# Fitting a minibinder to a sigma-70 region 2 domain protein

A protein surface that mixes nonpolar and charged groups poses a double problem: a binder must cover the greasy patches without stranding charges, its own or its partner's, away from water. Here the target is a bacterial RNA polymerase sigma-70 region 2 domain-containing protein, and the binder has 80 residues. All structures and binding effects below are computed, not measured.

Target sequence: MHCEPEHSGGGKKYGWQLPASDPRPLHVVECGSALRAFSGENRERPLSDSYLVKACLQGDEEAWSALINKYKNLIFSIPIKYRFSQEDAADIFQAVCADLISELAKLRKPKALAGWLIQVTSHKCIQRKRQAERYDSQEQGFSEPAAAAHEIPENVFLQVQAEQILREAIQELSPRCRELVRMLFFEHPSRPYQQIAEQLGIATGSIGFIRGRCLEKLRRRLEKMGFE

Starting binder: MSRRLRRFRRKLLRYIYLSQSNPDWYEDYGFGDFPVSPDDNWFLRILFALLEEIEKKENKKDDSDFDDDFFDDDFDDWDD

Structure prediction before any mutation:
Amino acid sequence: MHCEPEHSGGGKKYGWQLPASDPRPLHVVECGSALRAFSGENRERPLSDSYLVKACLQGDEEAWSALINKYKNLIFSIPIKYRFSQEDAADIFQAVCADLISELAKLRKPKALAGWLIQVTSHKCIQRKRQAERYDSQEQGFSEPAAAAHEIPENVFLQVQAEQILREAIQELSPRCRELVRMLFFEHPSRPYQQIAEQLGIATGSIGFIRGRCLEKLRRRLEKMGFE
Amino acid sequence: MSRRLRRFRRKLLRYIYLSQSNPDWYEDYGFGDFPVSPDDNWFLRILFALLEEIEKKENKKDDSDFDDDFFDDDFDDWDD
Repeated sequence: MHCEPEHSGGGKKYGWQLPASDPRPLHVVECGSALRAFSGENRERPLSDSYLVKACLQGDEEAWSALINKYKNLIFSIPIKYRFSQEDAADIFQAVCADLISELAKLRKPKALAGWLIQVTSHKCIQRKRQAERYDSQEQGFSEPAAAAHEIPENVFLQVQAEQILREAIQELSPRCRELVRMLFFEHPSRPYQQIAEQLGIATGSIGFIRGRCLEKLRRRLEKMGFE
Repeated sequence: MSRRLRRFRRKLLRYIYLSQSNPDWYEDYGFGDFPVSPDDNWFLRILFALLEEIEKKENKKDDSDFDDDFFDDDFDDWDD
């Protein structure tokens, strides 16, 4: 039976331990800062790269899992954009994770992690494309246009970076806003507004207003994170 | 429209153009449990929705103050 961390933790046996620096949960507002993980409130903090990298270097397995989970979509999306098969994308993902584990200590600034991951993943994709093209060219006798295979396409880099920023901004939204965004934009086909309203416990006629408020919050998070 | 909103709008349009030339595959691990369909680009859908809200805001004359802080507290309670 694969009863991994959620069941083994049983969260209820200890509850959570309040850090000494902020003892009053009634007074503390979690303004989206992951660096102050005070409790298991619904504002569960996205952990910063600085915190995660530090914990990973200290051997914290949960930090490694959290770091990989934070960036798995970034890493997987790149080979998909290069039109690799799902099997090849998984191979590239595993190779990037191996590089991450072996190279994390050399990272000078935790804020550079996302860019480093994009660069490493793209290089592996480009190299695998070039290897496949050489193999096919030897069989077919054709040469491929070399200019398209020399560098990471800027449009791919910009799109992948923007997608990750958007994922992180969504994670900073309130739980209700995150759930609304998920139902509206990630489910396909999206549910009728009536079903969304029932799940959120609001009037159907309010969905448009609440959607606008959630999107306004999302815009502001994106501006702060440098999406603009 | 404010200079900040105009710049944000321009950046949205740039990303929409870039995303239309490179459609995403199924999976969005940002929400883990709900992969995007192969014919759907969650990124584009959200970018278009953000543009729509900017247009609505510009058609109203109440964006001159910081009323988002005023309403965000009530909305963030999410409980009514």

Each round makes several binder substitutions in the best design so far and compares the variant with that design.

## Helix 1, helix 3 and the C-terminal tail

Round 1 combines F8H, D68E and F75Q, and the predicted effect on binding is strongly unfavorable. In helix 1, F8 lies against target R219, L222, E223 and F227, whereas histidine keeps only R219 and F227. In helix 5, glutamine gives up the packing of F75 on target C177, I210, R213 and C214. Position 68 barely participates. The binder shifts, probably because nonpolar patches lose their cover, and the starting design stays.

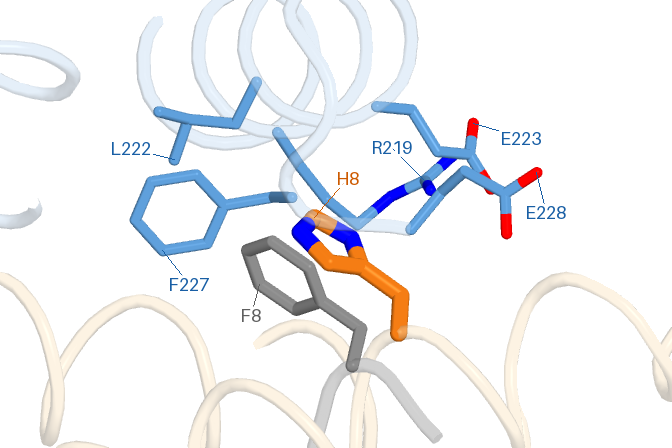
F8H beside target R219, L222, E223 and F227, with the old side chain gray, the new one orange and the target's residues blue. In every panel, a dashed line is a polar contact in that particular model; a bond that most other predictions lack is treated as absent in the text.

In round 2, the sequence containing W25Y, K57F and D68E is predicted to bind about as tightly as the start. Y25, in helix 2, finds target P153 and V156 as the binder shifts. F57 surrenders a salt bridge to target E216 but also removes a positive charge near target R219 and R220. Gains and losses may cancel, and nothing is kept.

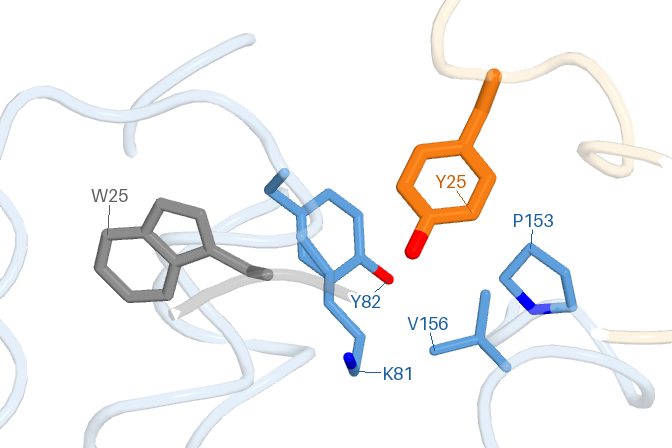
W25Y near target K81, Y82, P153 and V156, with the old binder laid onto the new pose.

Given F8L, D28N and F34Y in round 3, the variant is expected to fall short of the start. Leucine is nonpolar but lacks the broad face of a ring, and it retains only target R219. Neutral N28 loses the salt bridge to target R167, while loop residue 34 loses only glancing contacts. Either of the first two changes could explain the decline.

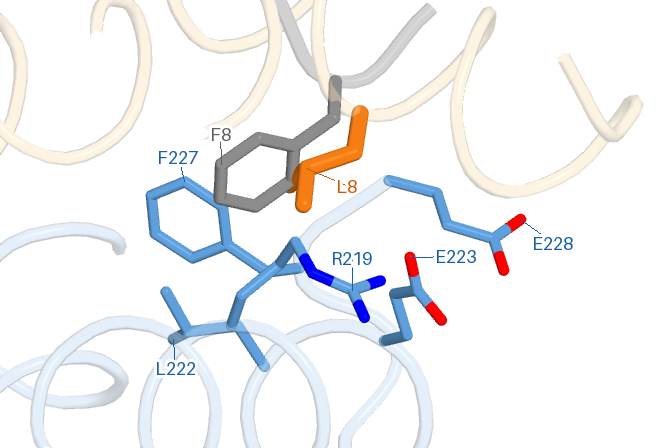
F8L beside target R219, L222, E223 and F227.

## Helix 3 and the loop after helix 1

If N22R, A49Y and D68S are made, as in round 4, the binder is predicted to bind worse. A49, in helix 3, rests on target F185, and tyrosine extends to target R211 and L215. However, R22 and S68 find no steady partner, and binder residues 29 to 31 lose contacts as the pose shifts. The larger ring may nudge the binder aside, so added contact need not help.

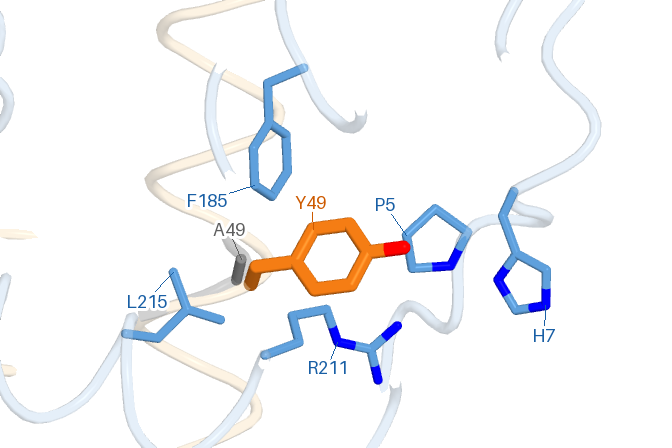
A49Y among target F185, R211 and L215, with target P5 and H7 also drawn.

Following R7E, F43H and I46R in round 5, predicted binding is greatly reduced, and no reliable complex emerges. In the start, R7 pairs with target E228, F43 covers target A162, E163 and L166, and I46 sits against target L166, F185 and F186. Burying an arginine there should be costly, though the reversed charge at 7 and the more polar ring at 43 may contribute.

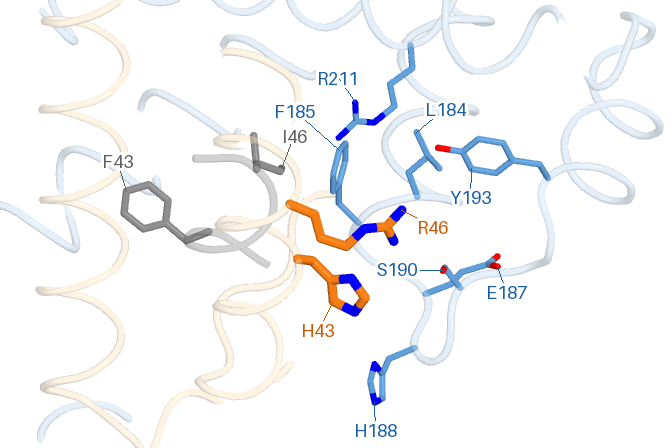
F43H and I46R, with the variant laid onto the earlier design's pose, shown with target L184, F185, E187, H188 and R211.

Round 6 brings N22F, W25Y and F43Y, with a favorable predicted effect. Loop residue N22 only grazes the target, but phenylalanine settles against target N155, V156 and Q159, and binder L18 also gains Q159. Y43 keeps the partners of F43, and Y25 merely brushes target I80. The new packing at 22 is the likeliest cause, although it is not tested alone. All three substitutions are carried forward in the new best design so far.

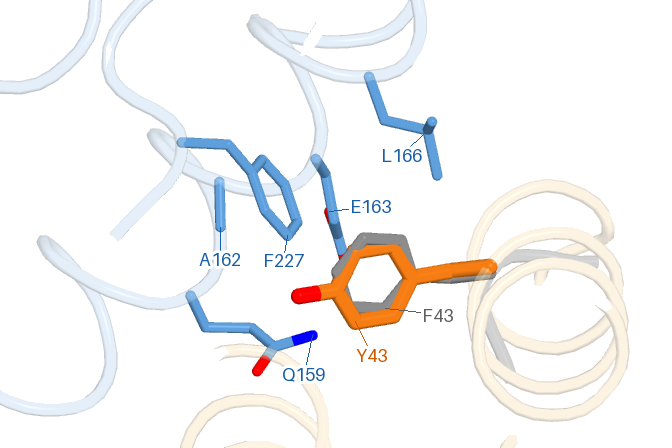
F43Y beside target Q159, A162, E163, L166 and F227.

## The far end of helix 1 and its neighbors

In round 7, the sequence containing L18I, G30E and F34E is predicted to bind with essentially unchanged tightness. Isoleucine keeps target N155 and L158 but releases Q159, which binder Y43 picks up. The new loop glutamates scarcely meet the target and presumably stay in water. The round 6 design remains the reference.

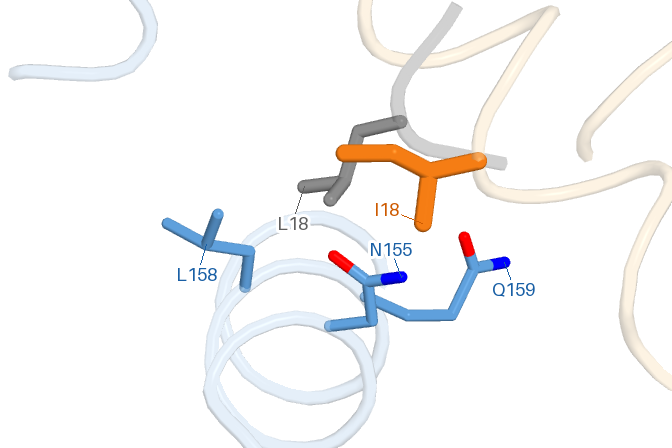
L18I beside target N155, L158 and Q159.

Given L18I, P35Y and V36R in round 8, the variant is expected to roughly equal the best design so far. I18 now holds only target N155, and loop positions 35 and 36 have no steady partner before or after. Binder Y25 gains a hydrogen bond to target E163, perhaps compensating. Position 18 seems to accept either aliphatic shape, but nothing is retained.

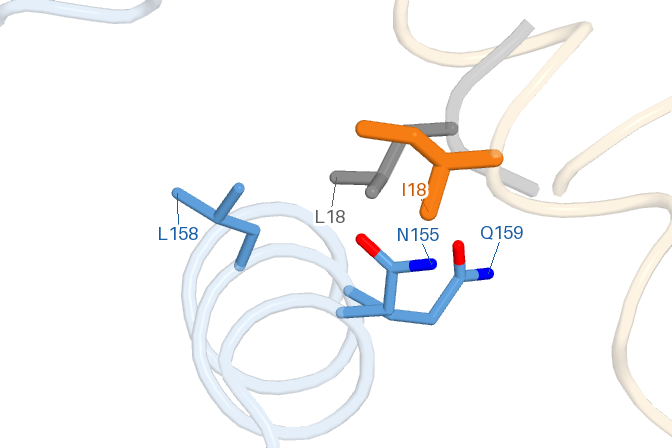
L18I in this variant, with target N155, L158 and Q159.

If Y15H, Y43A and E53D are made in round 9, the model has the binder binding worse. H15 preserves the tyrosine's contacts with target A162, F227 and E228, and adds L158. Alanine largely withdraws from the patch under Y43. In helix 3, aspartate is one methylene shorter than glutamate and loses the salt bridge to target R211. Either loss in helix 3 could be responsible.

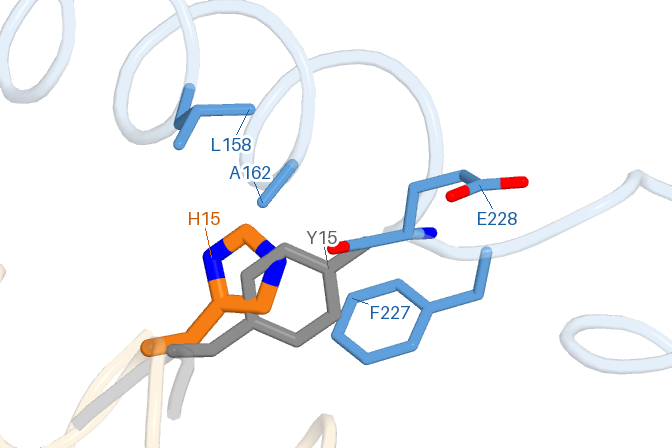
Y15H among target L158, A162, F227 and E228.

Following Y15R, D24G and D77N in round 10, predicted binding is about unaltered. Arginine's long aliphatic stem can stand in for a ring, and R15 keeps the same packing and the hydrogen bond to the backbone of target E228. Position 24 has no steady partner, and position 77 only skims target R176. The substitutions are not kept.

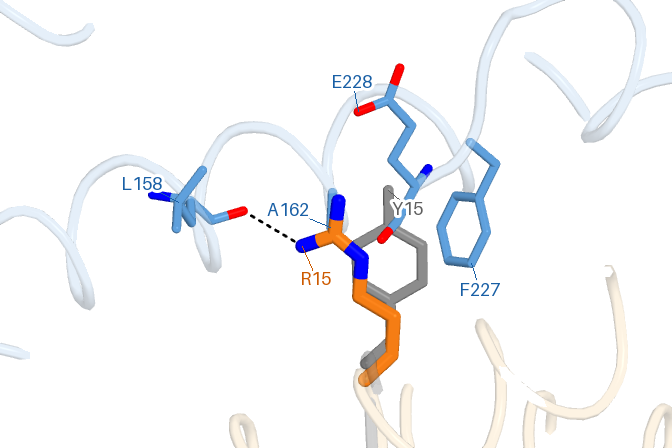
Y15R among target L158, A162, F227 and E228.

Round 11 tests S19A, D24P and Y43A, with no clear predicted effect. Positions 19 and 24 make at most glancing contacts, and A43 again gives up most of the packing on target A162, E163 and L166. The ring at 43 thus appears dispensable here, which turns suspicion for round 9 toward E53D. The round 6 design stays.

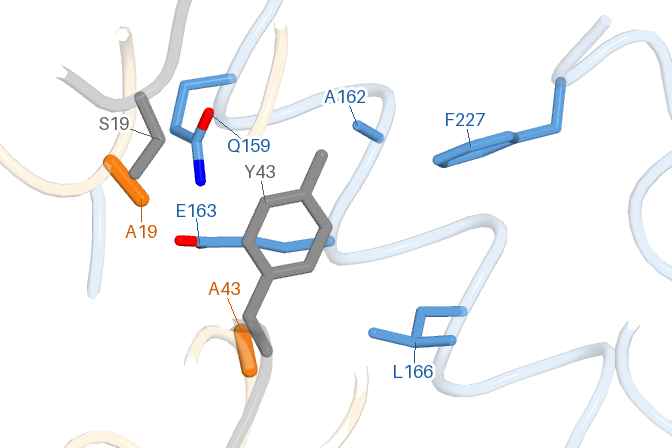
Y43A and S19A near target Q159, A162, E163, L166 and F227.

## Rings and charges around the interface

In round 12, the sequence containing F8Y, Y25F and E53Q is predicted to bind more loosely. Y8 hydrogen-bonds to target E223 and touches F227, but leaves R219 and L222. Q53 trades the salt bridge with target R211 for a hydrogen bond to the backbone of target G212. F25 reaches target I126. The new hydrogen bonds apparently do not repay the lost packing and charge pairing.

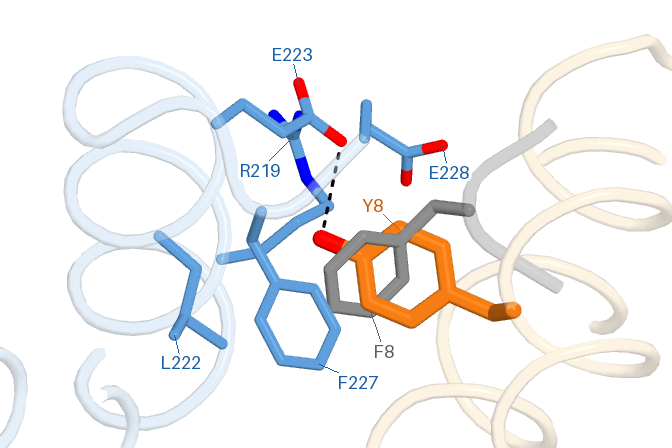
F8Y beside target R219, L222, E223 and F227.

Given L12I, F22E and D40Y in round 13, the variant is expected to fall short of the best design so far. I12 gains packing on target F227, and Y40 gains target F185 and H188. Glutamate at 22, however, abandons target N155, V156 and Q159. A decline despite those gains supports the inference that the ring at 22 matters.

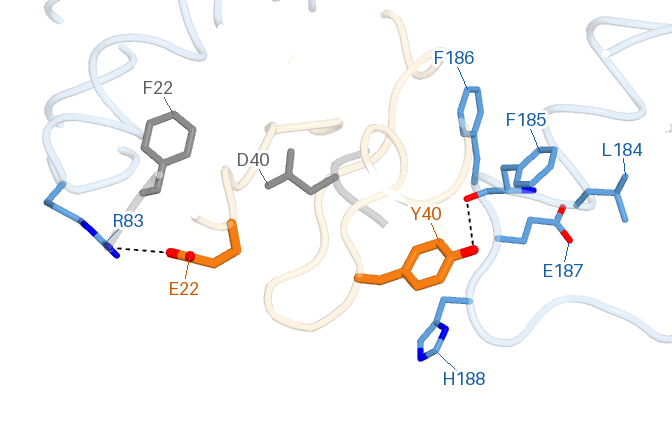
F22E and D40Y, with the old binder laid onto the new pose, shown with target R83, L184, F185, F186 and H188.

If K11R, R45K and D80L are made in round 14, the binder should, by prediction, bind about equally well. R11 adds target F227 and a hydrogen bond to the backbone of target E228. K45 still packs on target F185 but loses the hydrogen bond to its backbone. Terminal L80 meets target F209 while binder F75 and W78 shed contacts. These exchanges seem to balance, and none is adopted.

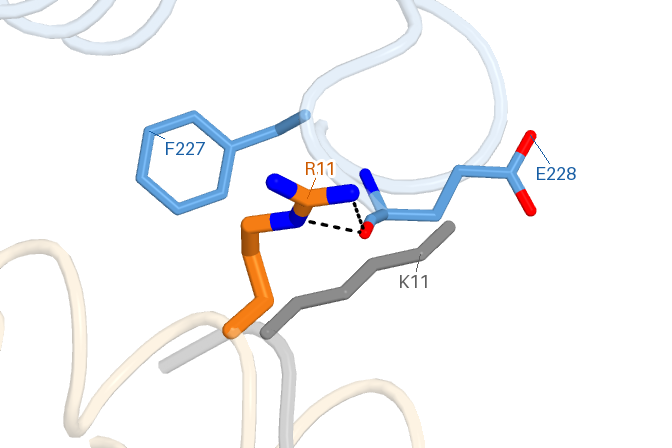
K11R beside target F227 and E228.

Following Y25R, Y26F and E53K in round 15, predicted binding is sharply reduced. Helix 2 positions 25 and 26 offer little contact either way, though R25 lies near target R83, a like charge. K53 loses the salt bridge to target R211 and moves toward G212 and E216 as the pose shifts. Reversing the charge beside that arginine is the most plausible cause.

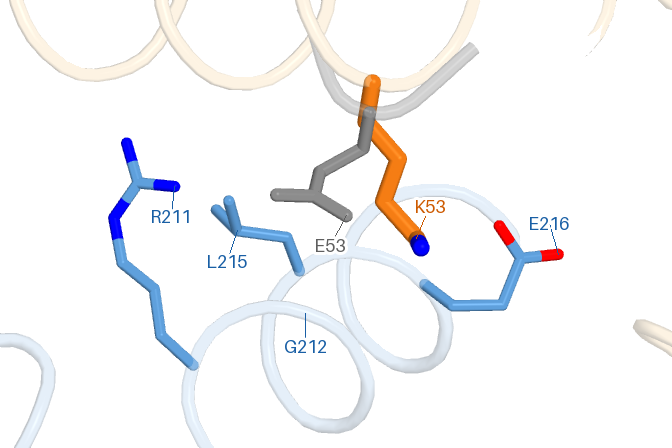
E53K among target R211, G212, L215 and E216.

## Helix 3 and the loop that leads into it

Round 16 joins F8L, L47E and E53M, and the predicted effect is strongly unfavorable, with no dependable binding geometry. The variant removes the ring at 8 and the carboxylate that pairs with target R211. It also puts a charge where L47 meets target F227. Each change could hurt, and their shares cannot be separated.

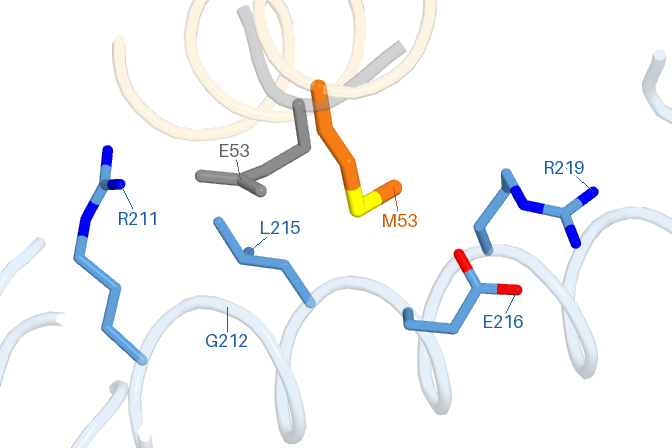
E53M with target R211, G212, L215, E216 and R219.

In round 17, the sequence containing L18F, I46A and L50I is predicted to bind far more loosely, and its placement is again uncertain. Alanine probably leaves a cavity where I46 meets target L166, F185 and F186. Isoleucine branches closer to the backbone than L50 and may fit poorly against target L215 and R219, while F18 may crowd its site. Keeping side chains nonpolar is evidently not enough.

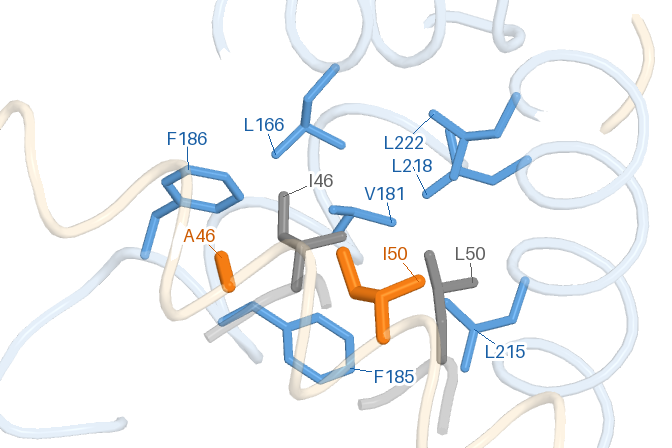
L50I and I46A with target L166, V181, F185, F186, L215 and L218.

Given P35Y, D39G and D40S in round 18, the variant is expected to surpass the best design so far, and all three are kept. Loop residues Y35 and G39 have no steady partner, and S40 only grazes target H188. Nearby, binder R45 gains a hydrogen bond to the backbone of target E187. Direct contacts explain little, but losing the aspartates may ease repulsion from E187 or let the loop relax.

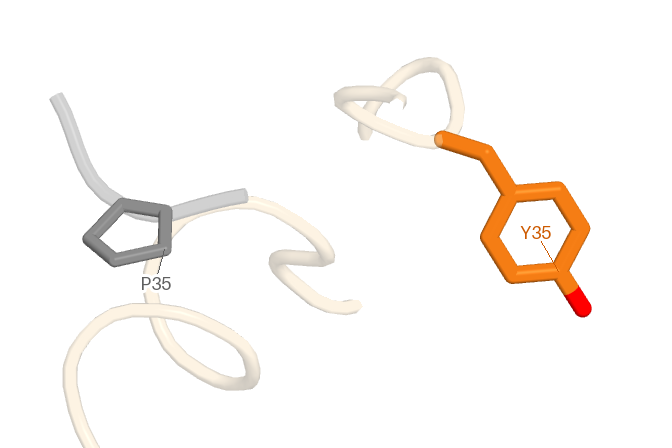
P35Y, with the old binder laid onto the new pose and no target residue close enough to be drawn.

## What the target asks of a binder

The round 18 design is the overall best. It carries N22F, W25Y, P35Y, D39G, D40S and F43Y, has a confidently modelled interface, and is predicted to bind better than the start.

Final binder: MSRRLRRFRRKLLRYIYLSQSFPDYYEDYGFGDFYVSPGSNWYLRILFALLEEIEKKENKKDDSDFDDDFFDDDFDDWDD

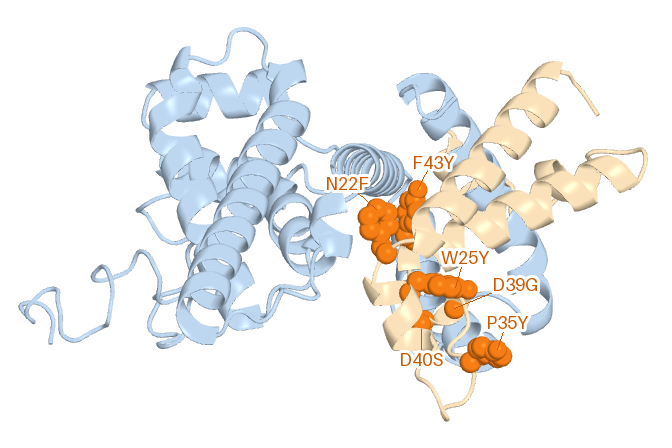
The whole final complex, with the target pale blue, the binder pale orange and side chains that differ from the start as orange spheres.

The predictions favor a closely fitted nonpolar core, although grouped substitutions make each assignment an inference. Binder position 8 suits phenylalanine, against target R219, L222, E223 and F227. In helix 3, I46, L47 and L50 appear to need aliphatic side chains of the present size and shape. Their neighbor W42, never varied, covers target L166 and F186. Phenylalanine at 22 extends the interface to target V156, while F75 and W78 cover the patch around target I210.

At the rim, the predictions favor glutamate at 53, paired with target R211, since every variant replacing it fares worse. They also lean toward small, neutral residues at 39 and 40. Positions 15 and 43 and much of the loop from 30 to 36 tolerate some variety. The changes to avoid are charges or cavities in the core, replacement of the rings at 8 and 22, and loss of the acid at 53.